Biochemist: The target is a DUF4864 domain-containing protein from Rhodobacterales: MRFLKILAIVAVMNPLVAQAQVGDQARAYGALERTVLGQMEAFRDGDLTAAFEFASDDIQRYFGSPEVFGMMVARGFSMVVDPEDVTFLDNRPEGRSVWQKVLVKSKSGESFVLDYELVPDSEGWKINAVLPVPASGLSA

The starting binder is a nanobody: QVQLVESGGGLVQPGGRLRLSCAASGFTFDIFSMQWYRQSPGTERELVAAIMQLSGRTDYGDSVKGRFTISRDNAKTTVYLEMNSLKPEDTATYYCSAKQFFARYWGRGTQVTVSS

The predicted pose of the binder on its target:
């Protein structure tokens, strides 16, 4: 039995032995991806306090409460509350931020590409923005 | 209707200075972070400077640190970029951007040319 230790490939640490896996399904999720997925899972669970804690300090101050934050997400970005499928695309650094593109398929079957801005803080990565990517941006 | 209008671009000699302004309207300016980006032909748009809406925290691209300063005036709904010690490499179209959690707006850009 072989185990693929993908964590060394994604982590900022030295490469570690990883169990063999096939294709992109075998890659370990890094801290950026776990942050995005953690917030989506918190939304799916109805845990607005947890979902709010994934947002940056500036975003938490702007919205003021987990309940206001959750309502705005549900009204404007319902595809991140209970997605059918999530695929991580390219990411890029920009200043202290990393922008992570995420392909989200809703339960209605509609697909969206979202650009997540992740910022570092003392507790790890936080989500500072979630912007739709227009179709022209995808083809360019 | 959202508008971001850049001004203050132009031609300048190396070592010179310019001040860009971006006048904003049609949205609640105080709750948006503001950025300056730049783009030269054949390159990707790059972050020059950013200023947060609430904390006022600033961030700069590595190539402009110590030379450029971003500031904002919420009463005038305007963001500024003070550019000192200009280099030919700073030649680009400079874009103002406003961002909050779910929305981003862009200006049309203003040209800065540093002669070499």

Structural biologist: Every structure and binding outcome here is predicted rather than measured.

Biochemist: Numbering sequentially along each chain, would the binder with S55Y+K99H bind more weakly or more strongly?

Structural biologist: More weakly, the predictions say, so the start remains the incumbent. Binder Lys99 lies against target Trp99 and forms a salt bridge with Glu117, which a shorter, mostly neutral histidine probably loses. The candidate has no reliable pose, however, and either edit could be responsible.

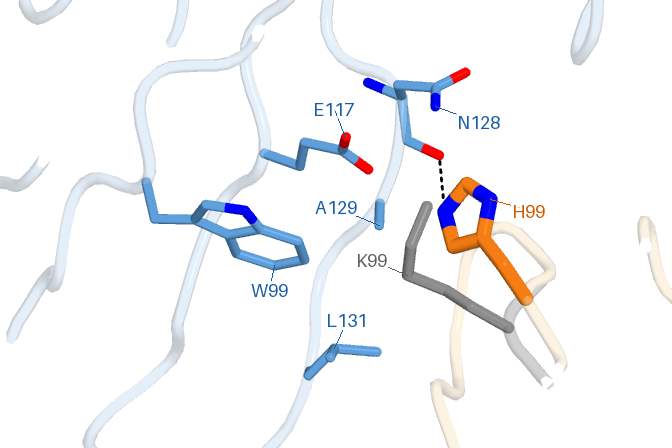
K99H, with the old side chain gray, the new one orange, and target residues including Trp99 and Glu117 blue. Here and below, any dashes link polar atoms that lie close in one sampled model; the description keeps to bonds found in a majority of the models.

Biochemist: Does F101Y+F102L impair binding?

Structural biologist: Yes, predicted binding suffers, and the placement becomes uncertain. Binder Phe101 sits among target Ile59, Phe63, Phe69 and Ile127, greasy surroundings that may not suit a hydroxyl. Binder Phe102 covers target Val73, Phe77 and Val130, where leucine may fit less well.

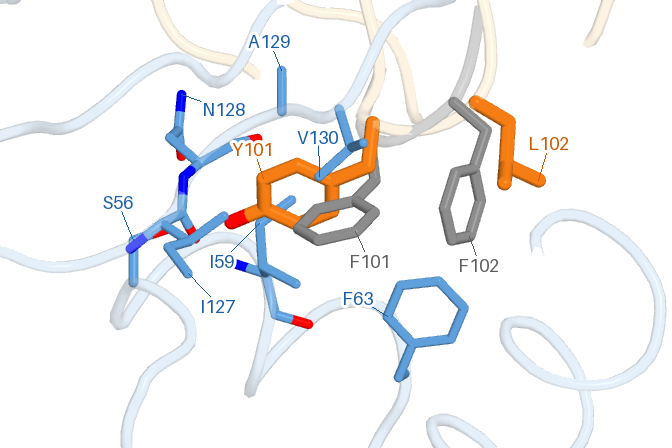
F101Y+F102L overlaid on the earlier pose, with target Ile59, Phe63 and Val130.

Biochemist: Is binding lost with L54F+A103E?

Structural biologist: No, a gain is predicted, making this the incumbent. In CDR2, Phe54 keeps leucine's contacts with target helix residues Arg61 and Tyr62, adding packing and a backbone hydrogen bond to Asp58. Binder residue 103 only grazes target Leu131 either way, so the broader ring is a plausible, though unproven, explanation.

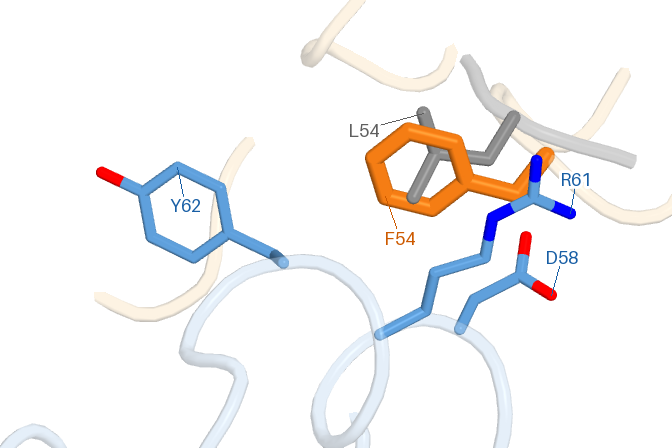
L54F beside target Asp58, Arg61 and Tyr62.

Biochemist: Does Q100F+F102M+E103A improve or worsen binding?

Structural biologist: It greatly worsens predicted binding, leaving no dependable pose. Binder Gln100 rests on target Tyr62, while binder Phe102 meets target Met72, Val73, Phe77 and Val130. Adding one ring and removing its neighbour may upset the fit of CDR3.

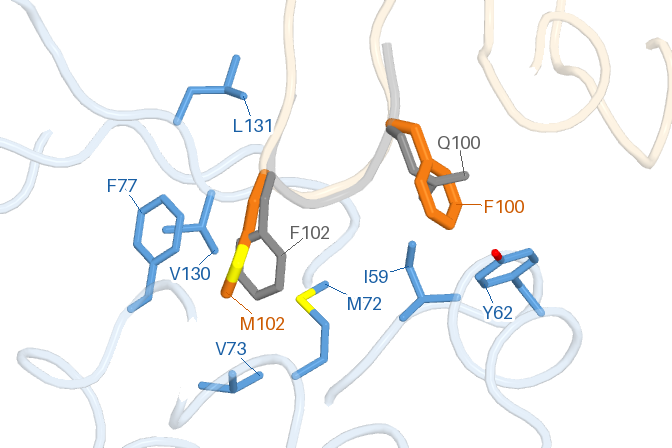
Q100F+F102M near target Tyr62, Val73 and Phe77.

Biochemist: How should Q100W+F102M rank against the incumbent?

Structural biologist: Far below it in predicted binding, with the docking unresolved. Binder Glu103 stays this time, so keeping it does not rescue an aromatic residue at 100 paired with flexible methionine at 102.

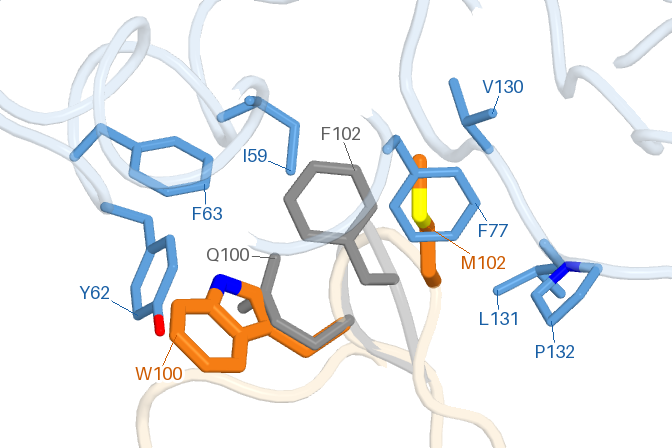
Q100W+F102M overlaid on the earlier pose, with target Tyr62 and Phe77.

Biochemist: Is D59N+F101S expected to keep, gain or lose binding?

Structural biologist: It is expected to lose heavily, and no clear pose emerges. Binder Asp59 hydrogen-bonds to the backbone of target Arg96, which asparagine might still manage. Small, polar serine at binder position 101 probably leaves the target's hydrophobic pocket poorly filled.

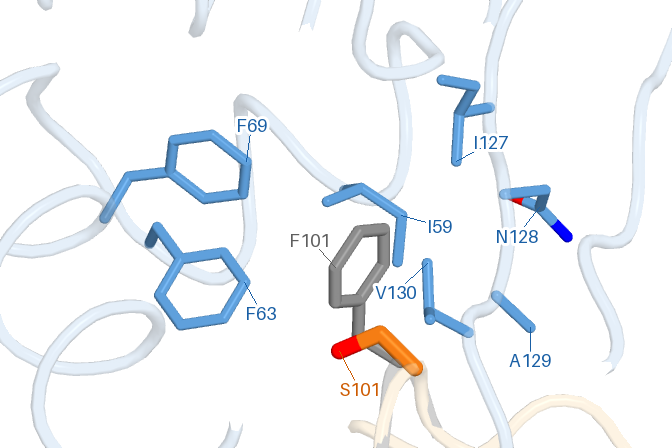
F101S overlaid on the earlier pose, with target Ile59, Phe63 and Phe69.

Biochemist: Would I31R+F102V bind more weakly or more strongly?

Structural biologist: Much more weakly, by prediction. The new contacts are uncertain, but arginine puts a charge where binder Ile31 meets target Tyr62, and valine may be too short for the target's Phe77 patch.

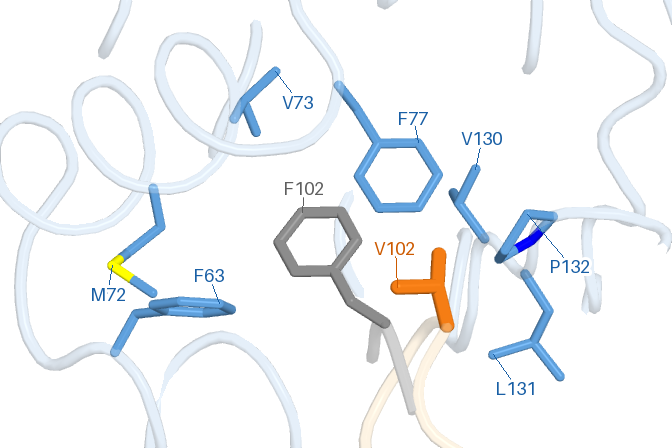
F102V overlaid on the earlier pose, with target Val73, Phe77 and Val130.

Biochemist: Does Q100R+R104S impair binding?

Structural biologist: Yes, modelled binding falls sharply, without a trustworthy pose. Binder Arg104 leans on target Leu131, which serine may not reach, while arginine at binder position 100 brings extra length and charge beside target Tyr62.

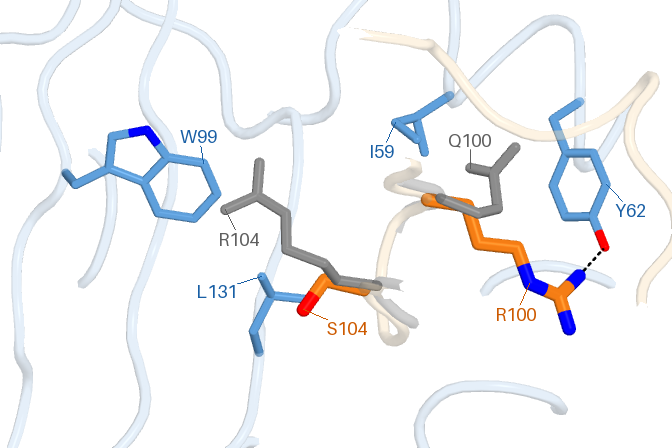
Q100R+R104S near target Tyr62 and Leu131.

Biochemist: Is binding lost with F54L+S55Y+F102I?

Structural biologist: Yes, a steep decline is predicted. The incumbent's Phe54 and Ser55 both hydrogen-bond to target Asp58. This candidate cannot be placed reliably, but it may disturb those bonds while also removing the ring facing target Phe77.

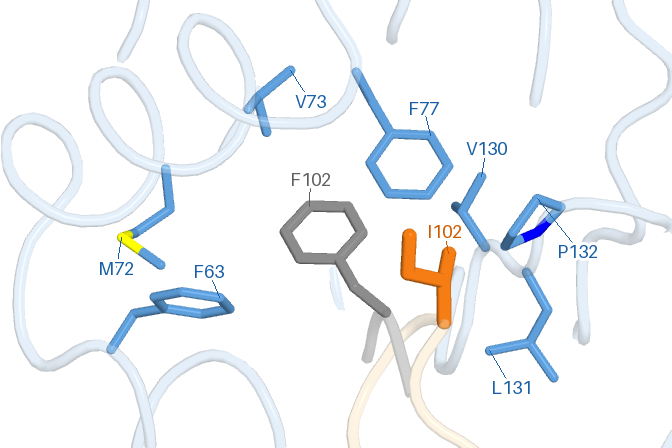
F102I overlaid on the earlier pose, with target Val73, Phe77 and Val130.

Biochemist: Does F54W+F102W improve or worsen binding?

Structural biologist: It worsens computed binding severely, with no settled pose. Both binder positions stay aromatic, so shape may be the issue: tryptophan could be too bulky against target Arg61 and Tyr62, against the Phe77 patch, or both.

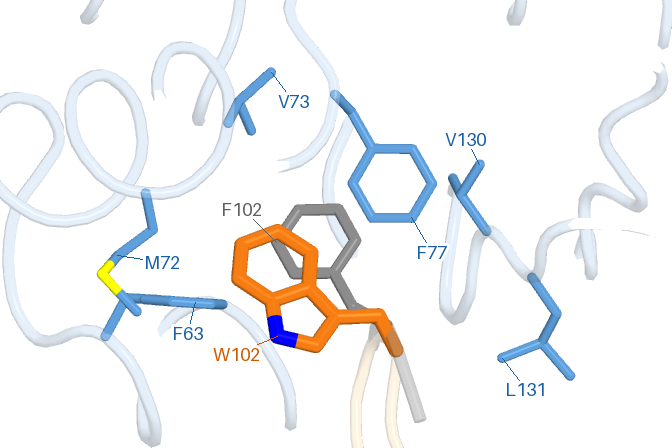
F102W beside target Met72, Val73 and Phe77.

Biochemist: How should I31G+K99L+F101V rank?

Structural biologist: Above the incumbent in predicted binding, so it takes over. Binder Leu99 gives up the salt bridge but contacts target Trp99, Ala129 and Leu131, suggesting that these strands welcome a hydrophobic partner. Binder Val101 touches less of the pocket, yet retains target Ile59, Phe63 and the backbone hydrogen bond with Val130.

Binder Gly31 makes no lasting contact, while binder Gln100 gains a hydrogen bond to target Tyr62 and binder Gln53 now meets target Asp58. No single edit can take the credit.

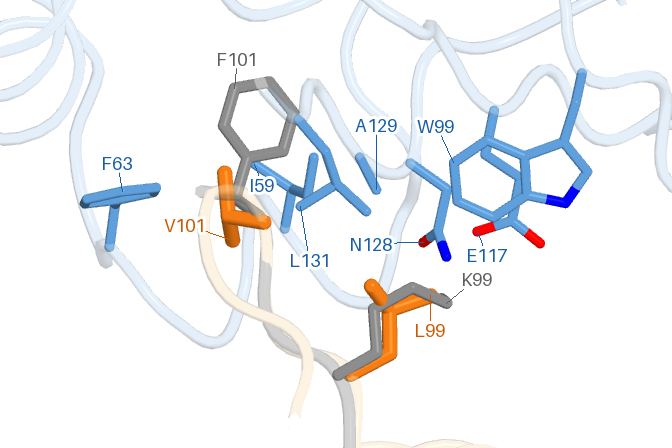
K99L+F101V among target Ile59, Phe63, Trp99 and Leu131.

Biochemist: Should L99M+Q100V+R104V keep, gain or lose binding?

Structural biologist: A large loss is expected, and the pose is unclear. Valine cannot reproduce the side-chain hydrogen bonding of binder Gln100 at target Tyr62, and the other edits both alter residues touching target Leu131.

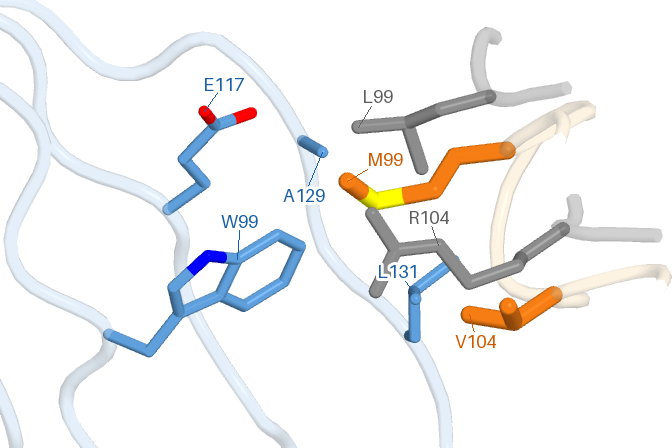
L99M+R104V overlaid on the earlier pose, with target Trp99 and Leu131.

Biochemist: Would L99I+Q100H bind more weakly or more strongly?

Structural biologist: Far more weakly, as modelled. Binder Ile99 keeps target Trp99 but loses Ala129 and Leu131, perhaps because it branches nearer the backbone. Binder His100 touches target Tyr62 without the hydrogen bond, and binder Val101 slips away from target Ile59.

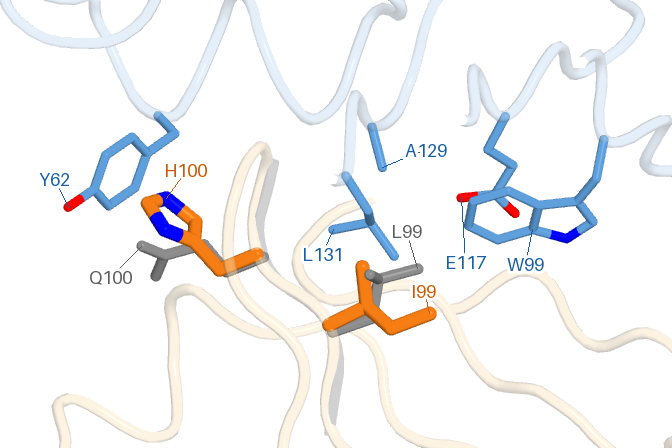
L99I+Q100H near target Tyr62, Trp99 and Ala129.

Biochemist: Does R57S+D59S+F102L impair binding?

Structural biologist: Yes, predicted binding drops greatly, though the contacts hardly explain why. Binder Ser57 removes a like-charge pairing with target Arg96, and binder Ser59 keeps the hydrogen bond to that residue's backbone. Binder Leu102 trades target Val73 for Met72 while retaining Phe77 and Val130.

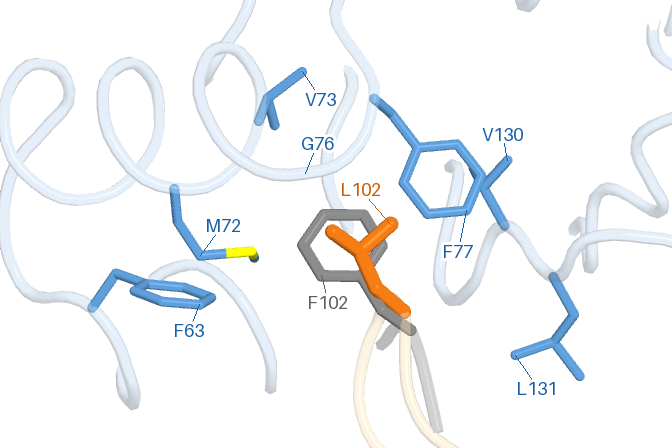
F102L beside target Met72, Val73 and Phe77.

Biochemist: Is binding lost with R57F+L99F?

Structural biologist: Yes, a major loss is predicted, with no convincing pose. A rigid ring may not fit where binder Leu99 nestles against target Trp99, Ala129 and Leu131. Again, removing the positive charge near target Arg96 does not save the candidate.

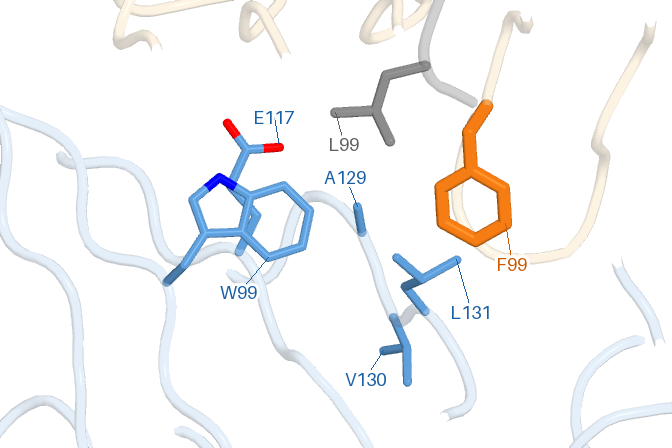
L99F beside target Trp99, Ala129 and Leu131.

Biochemist: Does D30E+M52S improve or worsen binding?

Structural biologist: It improves predicted binding and becomes the incumbent. Binder residue 30 has no stable target contact before or after. Binder Met52 brushes target Asp58 and Asn128, its replacement only Asp58, and binder Phe54 loses its backbone hydrogen bond. These contacts leave the gain unexplained.

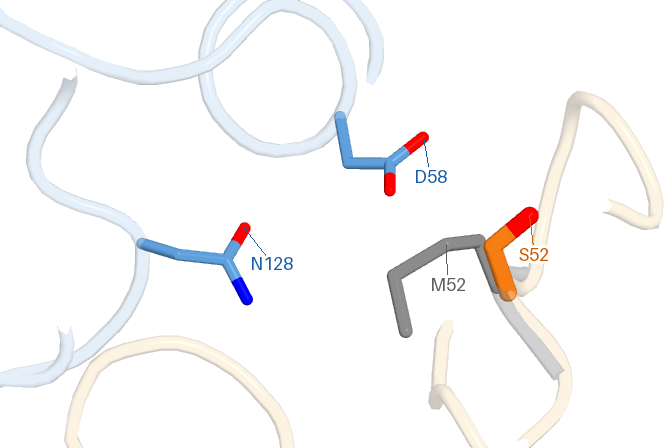
M52S near target Asp58 and Asn128.

Biochemist: Which design is best overall?

Structural biologist: This incumbent, carrying D30E+I31G+M52S+L54F+K99L+F101V+A103E. It has a confidently modelled interface and is predicted to bind far better than the start: QVQLVESGGGLVQPGGRLRLSCAASGFTFEGFSMQWYRQSPGTERELVAAISQFSGRTDYGDSVKGRFTISRDNAKTTVYLEMNSLKPEDTATYYCSALQVFERYWGRGTQVTVSS

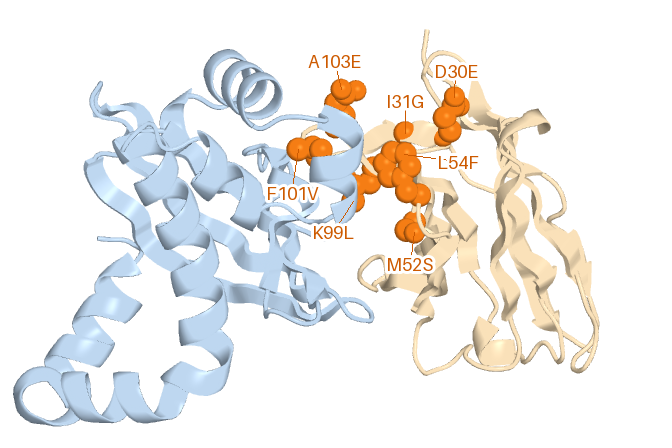
The final complex, with the target pale blue, the binder pale orange, and side chains that differ from the start as orange spheres.

Biochemist: What does this target want from a binder?

Structural biologist: The predictions favor a closely fitted, largely hydrophobic CDR3. That means leucine at 99 against target Trp99, Ala129 and Leu131; a nonpolar residue such as valine at 101 against target Ile59 and Phe63, with its backbone bonded to Val130; and phenylalanine at 102 on target Val73, Phe77 and Val130. Binder Gln100 supplies a hydrogen bond to target Tyr62, and the binder's long Arg104 reaches target Leu131.

In CDR2, they favor Phe54 against the target's Asp58, Arg61 and Tyr62, small serines at binder positions 52 and 55, and binder Asp59 at the backbone of target Arg96. Framework Tyr37 and Leu47 meet target Glu94, though no edit tests them.

The predictions argue against replacing binder Gln100 or Phe102, putting polar groups at 101, swapping Leu99 for other hydrophobic residues, or enlarging rings to tryptophan. Each warning is an inference, because every candidate combines edits.